# A nanobody against the molecular chaperone Tir

A lone tyrosine stands out from the acidic and aliphatic side chains at this site on the bacterial molecular chaperone Tir. In the starting model, a nanobody met that tyrosine with CDR2 and CDR3 and covered the surrounding strands with all three loops. The structures and binding effects described here were predicted by computation and are not experimental findings.

Target sequence: MVDKFNLIKGFLNDMEISITKEDKAEELVIVEDEENGIKNLVIDCEAPIVVLEQVIMKVPQNKNTLYKRLLQLNRELVHGAFVVDEAETYIIFRDTLQLENLDRNELEGSIHALTLALSEYGSELLEYV

Starting nanobody: EVQLLESGGGEVQPGGSLRLSCAASGFTFSLYPLSWYRQAPGKQREWVSTIGIGDLASYAESVKGRFTISRDNAKNTLYLQMSSLRAEDTAVYYCAKLRHLSGPISESSVPYWGQGTLVTVKP

Here is the predicted structure of the unmutated complex.
Amino acid sequence: MVDKFNLIKGFLNDMEISITKEDKAEELVIVEDEENGIKNLVIDCEAPIVVLEQVIMKVPQNKNTLYKRLLQLNRELVHGAFVVDEAETYIIFRDTLQLENLDRNELEGSIHALTLALSEYGSELLEYV
Amino acid sequence: EVQLLESGGGEVQPGGSLRLSCAASGFTFSLYPLSWYRQAPGKQREWVSTIGIGDLASYAESVKGRFTISRDNAKNTLYLQMSSLRAEDTAVYYCAKLRHLSGPISESSVPYWGQGTLVTVKP
């Protein structure tokens, strides 16, 4: 079987996305493409899935309307979702992909969805800070 | 294997300060979110603070402005600087390692816990 983690790293290199940190034993990388809003994006190969996760912002003190707005925005995202962690610490973009038969198109599509979400909604989310 | 060893707890008067440490081993320290939790007698464990990838810190409202989380990646050590301590801060404080901030991911997303260090703020 082809090493799926190395395949993903090859796709990231072909997309010119910088791998800034790597845990080879756990098959996890942290990547960056600051021009497109990719900062500390975690890509984690946990068979049978790949998890993509990037912190977007801290949960603000006045969170009453933010959570509702995020649920509404999730209807419009191409892939993935805005989520909150269990401790209500951060707003996170999260997506999951099937590892079996993963190709560049699927990985690129998920990363592009994050870029598009930041481009379309980033200024609005910053107003909650 | 993941090991988390808390230290620095003790007794302090109200308004006092303590710095807790958590020595970590068995994983690539800088790649994972790290948290402090606490558990007062007879209460559920509650979240105190998290430091994420890129060192973005967040705090529970009850400690904001009084506690500071930080880490030293060269020493594999997580810190919690506590100041303006109150009787309500009396608890066993736990260090925790998370694989991810968001779930569900896998069974490996369950936090790893330390043994805890007791902080007692005298009434």

Numbering is sequential along each chain and follows no antibody scheme. Each variant was made from, and compared with, the best design so far, called the baseline.

## A57S and G103A

The variant pairing A57S in CDR2 with G103A in CDR3 was predicted to bind worse. The backbone hydrogen bond of binder residue 57 moved from target K58 to Y90, and residue 103 lost its glancing contact with target R94. Nearby, binder H100 traded a hydrogen bond to target D44 for one to E53, and binder L101 left target I92. Neither substitution was tested alone, so the blame could not be assigned.

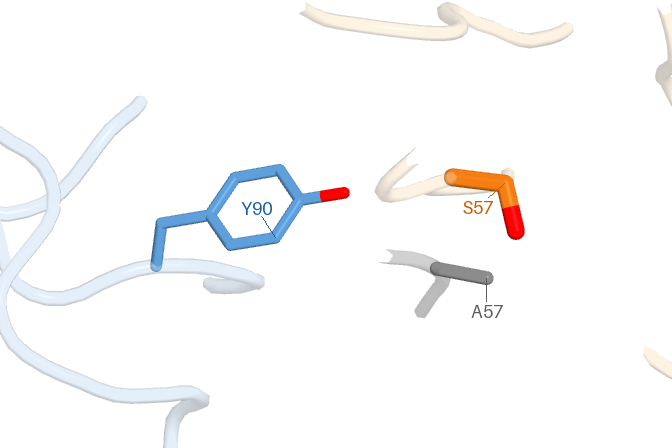
A57S beside target Y90, with the old side chain gray, the new one orange and the target blue. The close-ups each come from a single predicted structure, whose polar contacts are dashed; the description keeps to bonds found in a majority of the models.

## H100Y

H100Y in CDR3 left predicted binding about the same. Like histidine, tyrosine hydrogen-bonded to target D44 and lay against D44 and V51, so one polar ring apparently stood in for the other. The baseline kept histidine.

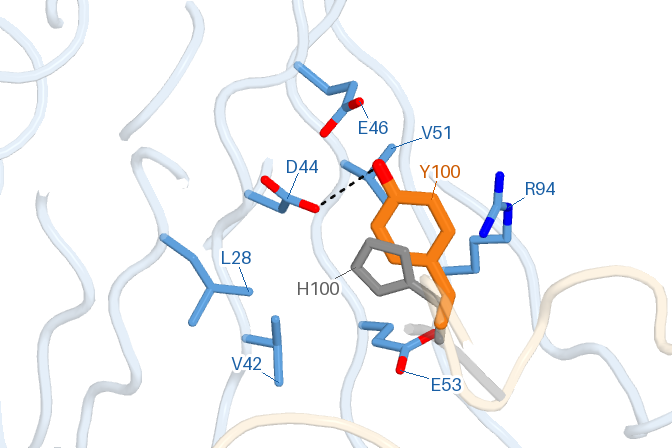
H100Y among target D44, E46, V51 and E53.

## I53L

With I53L in CDR2, the nanobody was predicted to bind about as well as before, and isoleucine stayed. Both isomers rested on target I30 and N40, which suggested that the branching of the side chain mattered little.

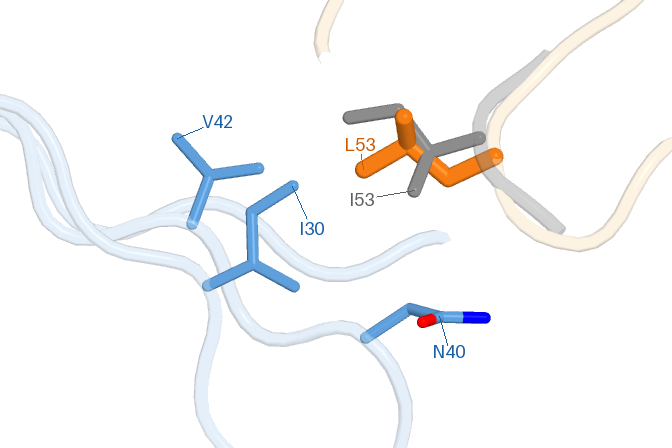
I53L next to target I30, N40 and V42.

## L31A

The CDR1 substitution L31A gave a variant predicted to bind more tightly, which became the baseline. Leucine had pressed against target K21, D23 and I30, whereas alanine only grazed K21, L28 and I30. Its neighbours engaged instead: binder T28 hydrogen-bonded to the backbone of target E22 and leaned on D23, while binder S30 met target K21. Removing bulk probably let the loop settle against the target.

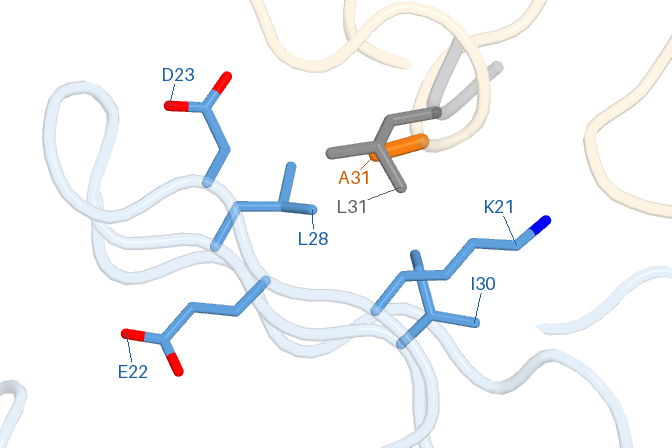
L31A with target K21, D23, L28 and I30.

## Y32H

Next door, Y32H was predicted to bind better and was carried forward. Histidine preserved the hydrogen bond to target D23 and the packing against D23 and L28, and added contact with target E26. Binder K97 gained a salt bridge to that glutamate, perhaps because the smaller ring left it room.

CDR2 also changed partners. Binder L56 exchanged target K58 for V55 and lost its backbone hydrogen bond to target Y90, which binder A57 took up in place of its own bond to K58.

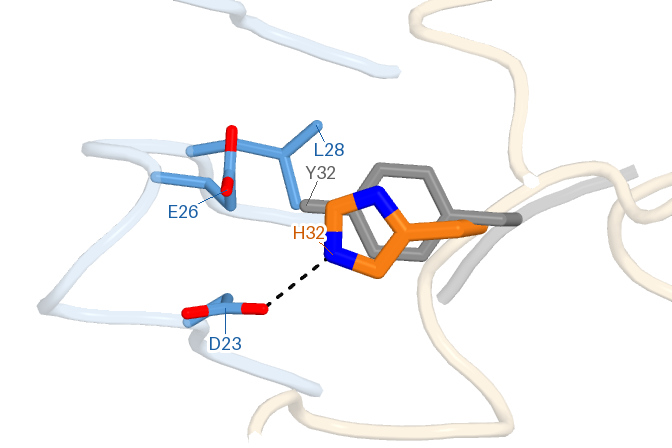
Y32H facing target D23, E26 and L28.

## H100Y on the L31A, Y32H baseline

In this background, H100Y made no clear difference to predicted binding and was not kept. Histidine now hydrogen-bonded to target E46 and sat against V51 and E53. Tyrosine did the same and also touched target D44, while binder H32 lost contact with target L28.

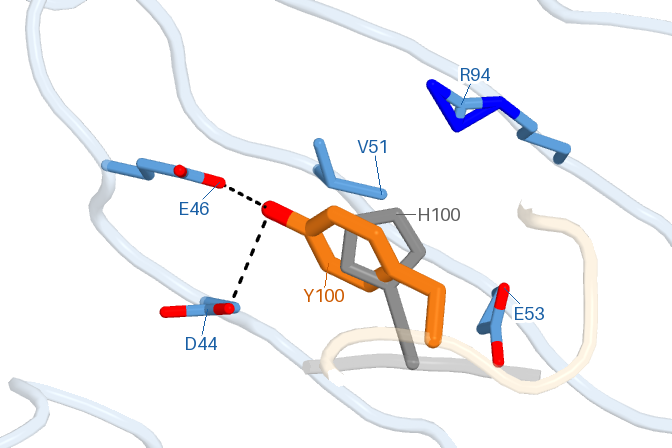
H100Y near target D44, E46, V51 and E53.

## A57T and I105L

Combining A57T in CDR2 with I105L in CDR3 produced a variant predicted to bind more tightly, and both substitutions entered the baseline. The contacts did not explain the gain. Binder residue 57 kept its backbone hydrogen bond to target Y90, and residue 105 kept its backbone hydrogen bond and packing with target E86. Either substitution, or both, could have been responsible.

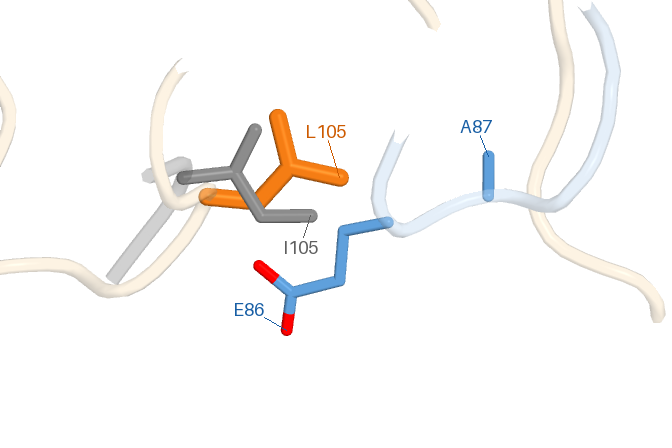
I105L beside target E86 and A87.

## H100F

The H100F variant was predicted to bind far more weakly. Phenylalanine still lay against target D44, E46 and V51, but it lost contact with E53 and could not make histidine's hydrogen bonds to D44 and E46. Contacts shifted elsewhere too, including loss of the bond from binder T57 to target Y90. Since tyrosine had been tolerated, the likely problem was a ring with no hydrogen-bond donor sitting among carboxylates.

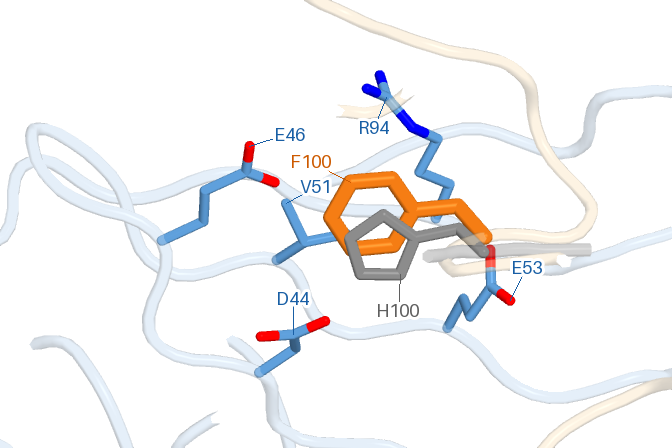
H100F surrounded by target D44, E46, V51 and E53.

## T28K

T28K in CDR1 was predicted to bind much worse. Lysine retained the packing against target E22 and D23 and the backbone bond to D23, but lost the hydrogen bond that the threonine hydroxyl had made to the E22 backbone. Binder A31 also left target K21, and CDR2 contacts rearranged. A short, well-placed donor seemed to be worth more here than a positive charge near acidic residues.

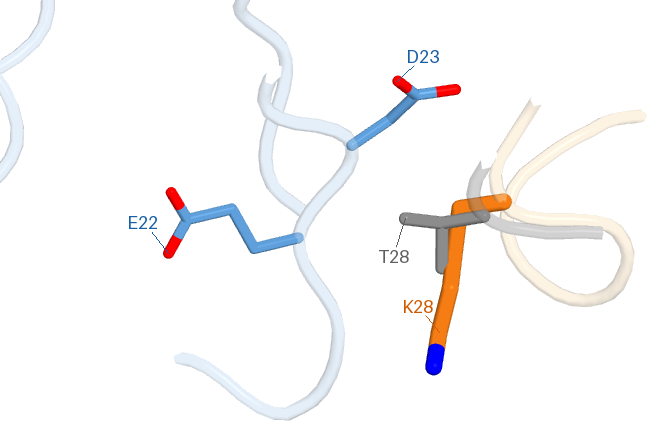
T28K against target E22 and D23.

## R99K

Predicted binding was essentially unchanged by R99K in CDR3, and arginine was retained. Arginine had formed salt bridges with target E26, D44 and E46 and a hydrogen bond to the E26 backbone, while lysine merely brushed E46. The contacts did not account for this tolerance, although lysine may still have attracted the acidic patch without a fixed partner.

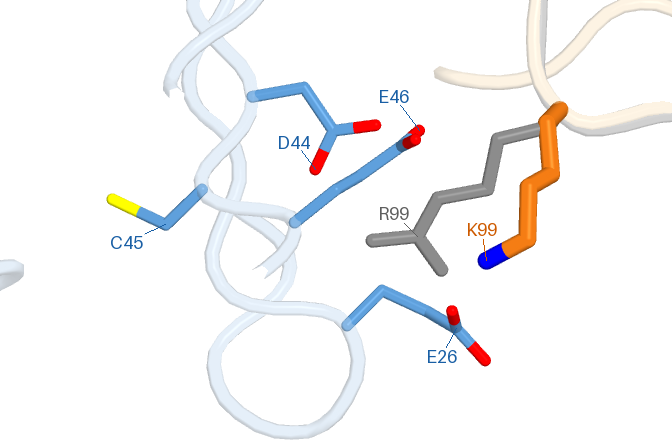
R99K with target E26, D44 and E46.

## R99N

At the same position, R99N gave a variant predicted to bind far worse. Asparagine hydrogen-bonded to target E26 but formed no salt bridges. The hydrogen bonds from binder L105 to target E86 and from binder Y112 to target E26 also disappeared. Taken with the lysine result, this pointed to positive charge as the important property.

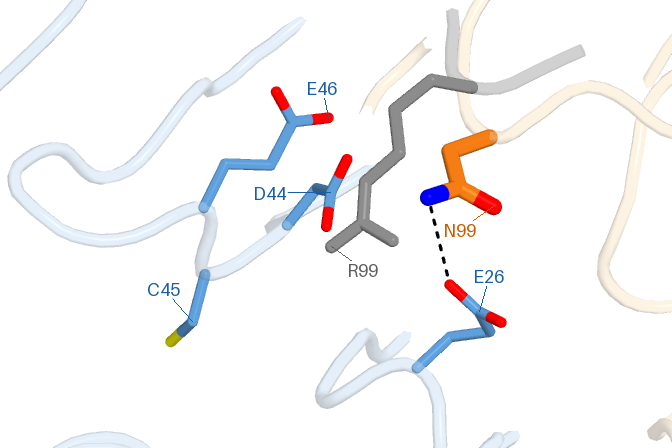
R99N near target E26, D44 and E46.

## I53L on the baseline carrying A57T and I105L

Tried again, I53L was predicted to bind about as tightly as the baseline and was not adopted. Leucine once more reproduced isoleucine's contacts with target I30 and N40.

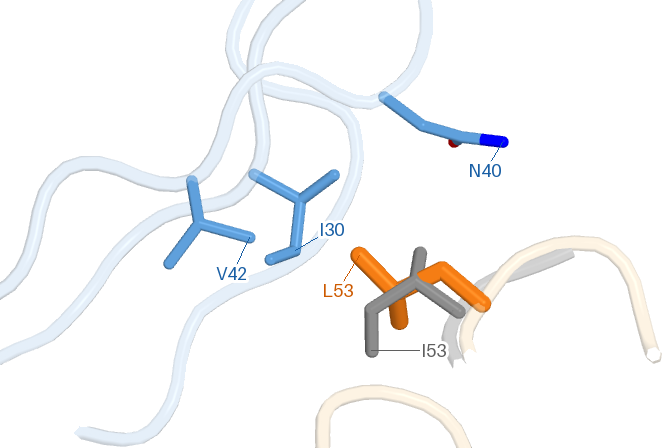
I53L alongside target I30, N40 and V42.

## G54S and S58T

With both G54S and S58T in CDR2, the nanobody was predicted to bind more weakly. Binder S54, like glycine, only skimmed target N40, and binder T58 added a hydrogen bond to its existing contact with target T89. At target K21, binder S30 gained a backbone hydrogen bond as A31 lost its packing. The extra bonds brought no net benefit, and the contacts did not reveal which substitution carried the cost.

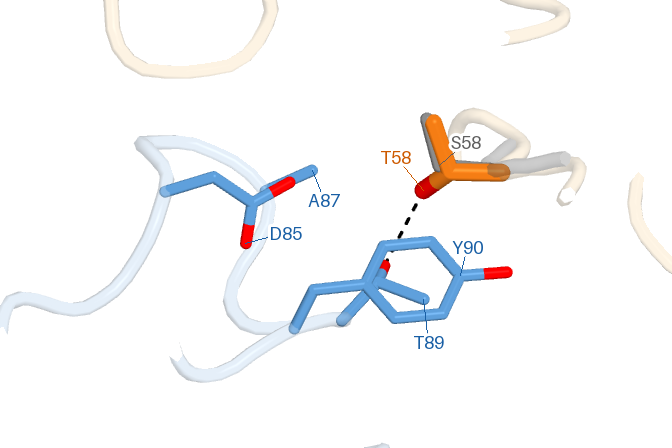
S58T with target D85, A87, T89 and Y90.

## L56D

The CDR2 variant L56D was predicted to bind much more weakly. Leucine had nestled against target V55 and Y90. Aspartate stayed on Y90 and hydrogen-bonded to it through both backbone and side chain, but gave up V55, and binder S102 lost its packing against target I92. Placing a carboxylate on a hydrophobic patch of an already acidic target probably cost more than the new bonds returned.

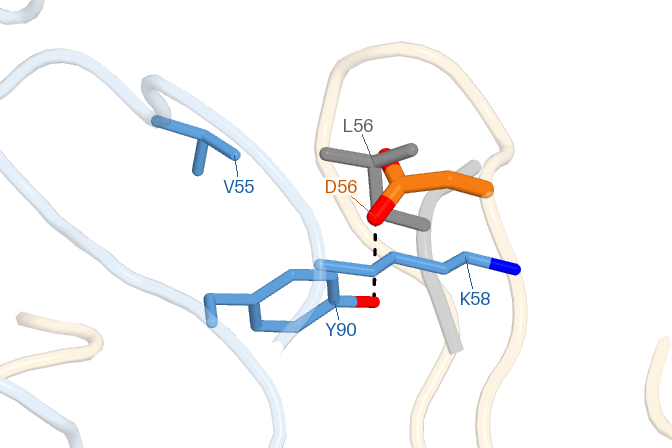
L56D beside target V55, K58 and Y90.

## G54Y

G54Y yielded a variant predicted to bind far worse. Where glycine had scarcely reached target N40, tyrosine lay against K21 and N40 and hydrogen-bonded to N40. However, binder A31 lost target K21, binder I53 lost target N40, and binder H100 lost its hydrogen bond to target D44. The ring appeared to displace existing contacts, and the loop may also have needed glycine's backbone freedom.

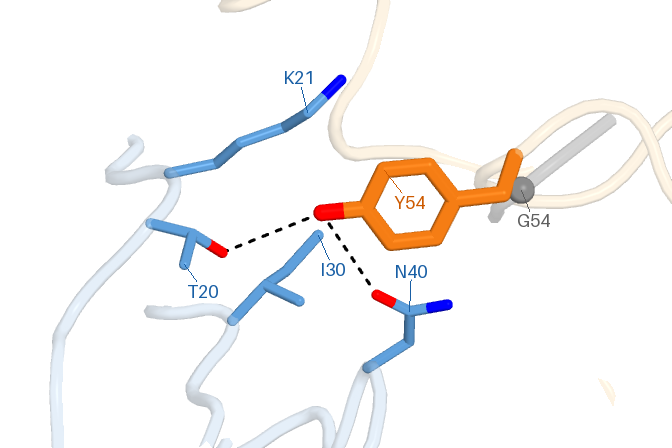
G54Y among target T20, K21, I30 and N40.

## P104R

With P104R in CDR3, the nanobody was predicted to bind much worse. Proline had lightly touched target E86, whereas arginine made only fleeting contacts with target A47, P48, I49 and R94. Binder L105 lost its backbone hydrogen bond to target E86, and CDR2 contacts shifted. Proline may have held the loop in shape, and a positive charge near target R94 may have added to the penalty.

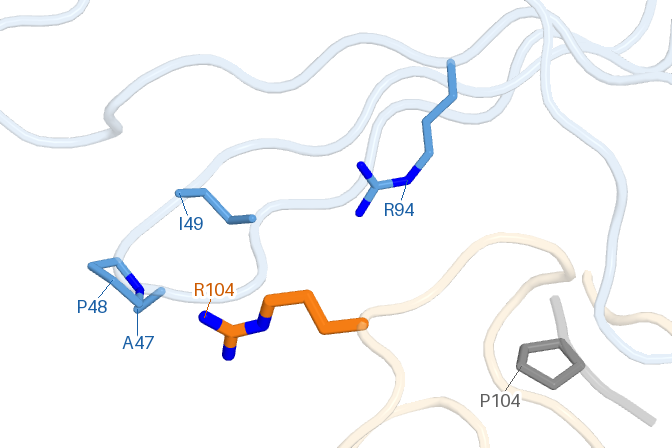
P104R near target A47, P48, I49 and R94, with the old binder laid onto the new pose.

## The design with L31A, Y32H, A57T and I105L

The best design carried L31A, Y32H, A57T and I105L. It was predicted to bind far better than the starting nanobody, and its interface was modelled with confidence.

Final nanobody: EVQLLESGGGEVQPGGSLRLSCAASGFTFSAHPLSWYRQAPGKQREWVSTIGIGDLTSYAESVKGRFTISRDNAKNTLYLQMSSLRAEDTAVYYCAKLRHLSGPLSESSVPYWGQGTLVTVKP

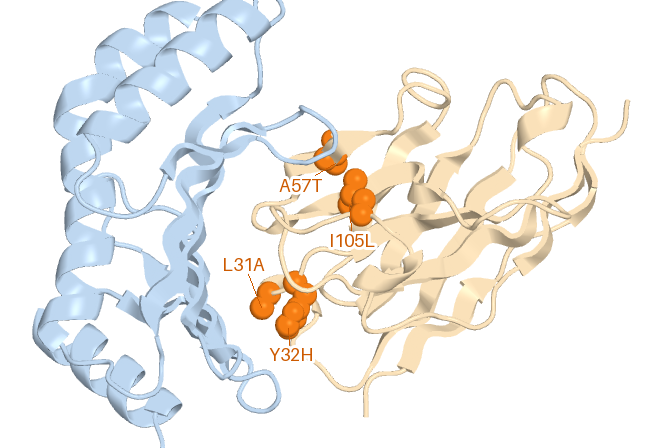
The final complex, with the target pale blue, the binder pale orange and the side chains that differ from the start as orange spheres.

## What Tir wants from a binder

In CDR1, the predictions favored a small residue at 31, histidine at 32 beside target D23 and E26, and threonine at 28 to bond with the backbone of target E22.

In CDR2, they favored leucine at 56 against target V55 and Y90, either isoleucine or leucine at 53, and glycine at 54. Threonine at 57 was supported only in combination with leucine at 105 in CDR3.

The acidic patch of target E26, D44 and E46 was best matched by a positive charge at binder position 99 and a hydrogen-bonding ring at 100. Binder K97 also paired with target E26, and binder L101 and S102 held target E53 and I92, though these three were never varied.

The predictions argued against a neutral side chain at binder position 99, a nonpolar ring at 100, an acid at 56, bulk at 54, lysine at 28 and arginine in place of P104. Overall, they favored side chains that let their neighbours sit well, since a new hydrogen bond alone did not ensure tighter predicted binding.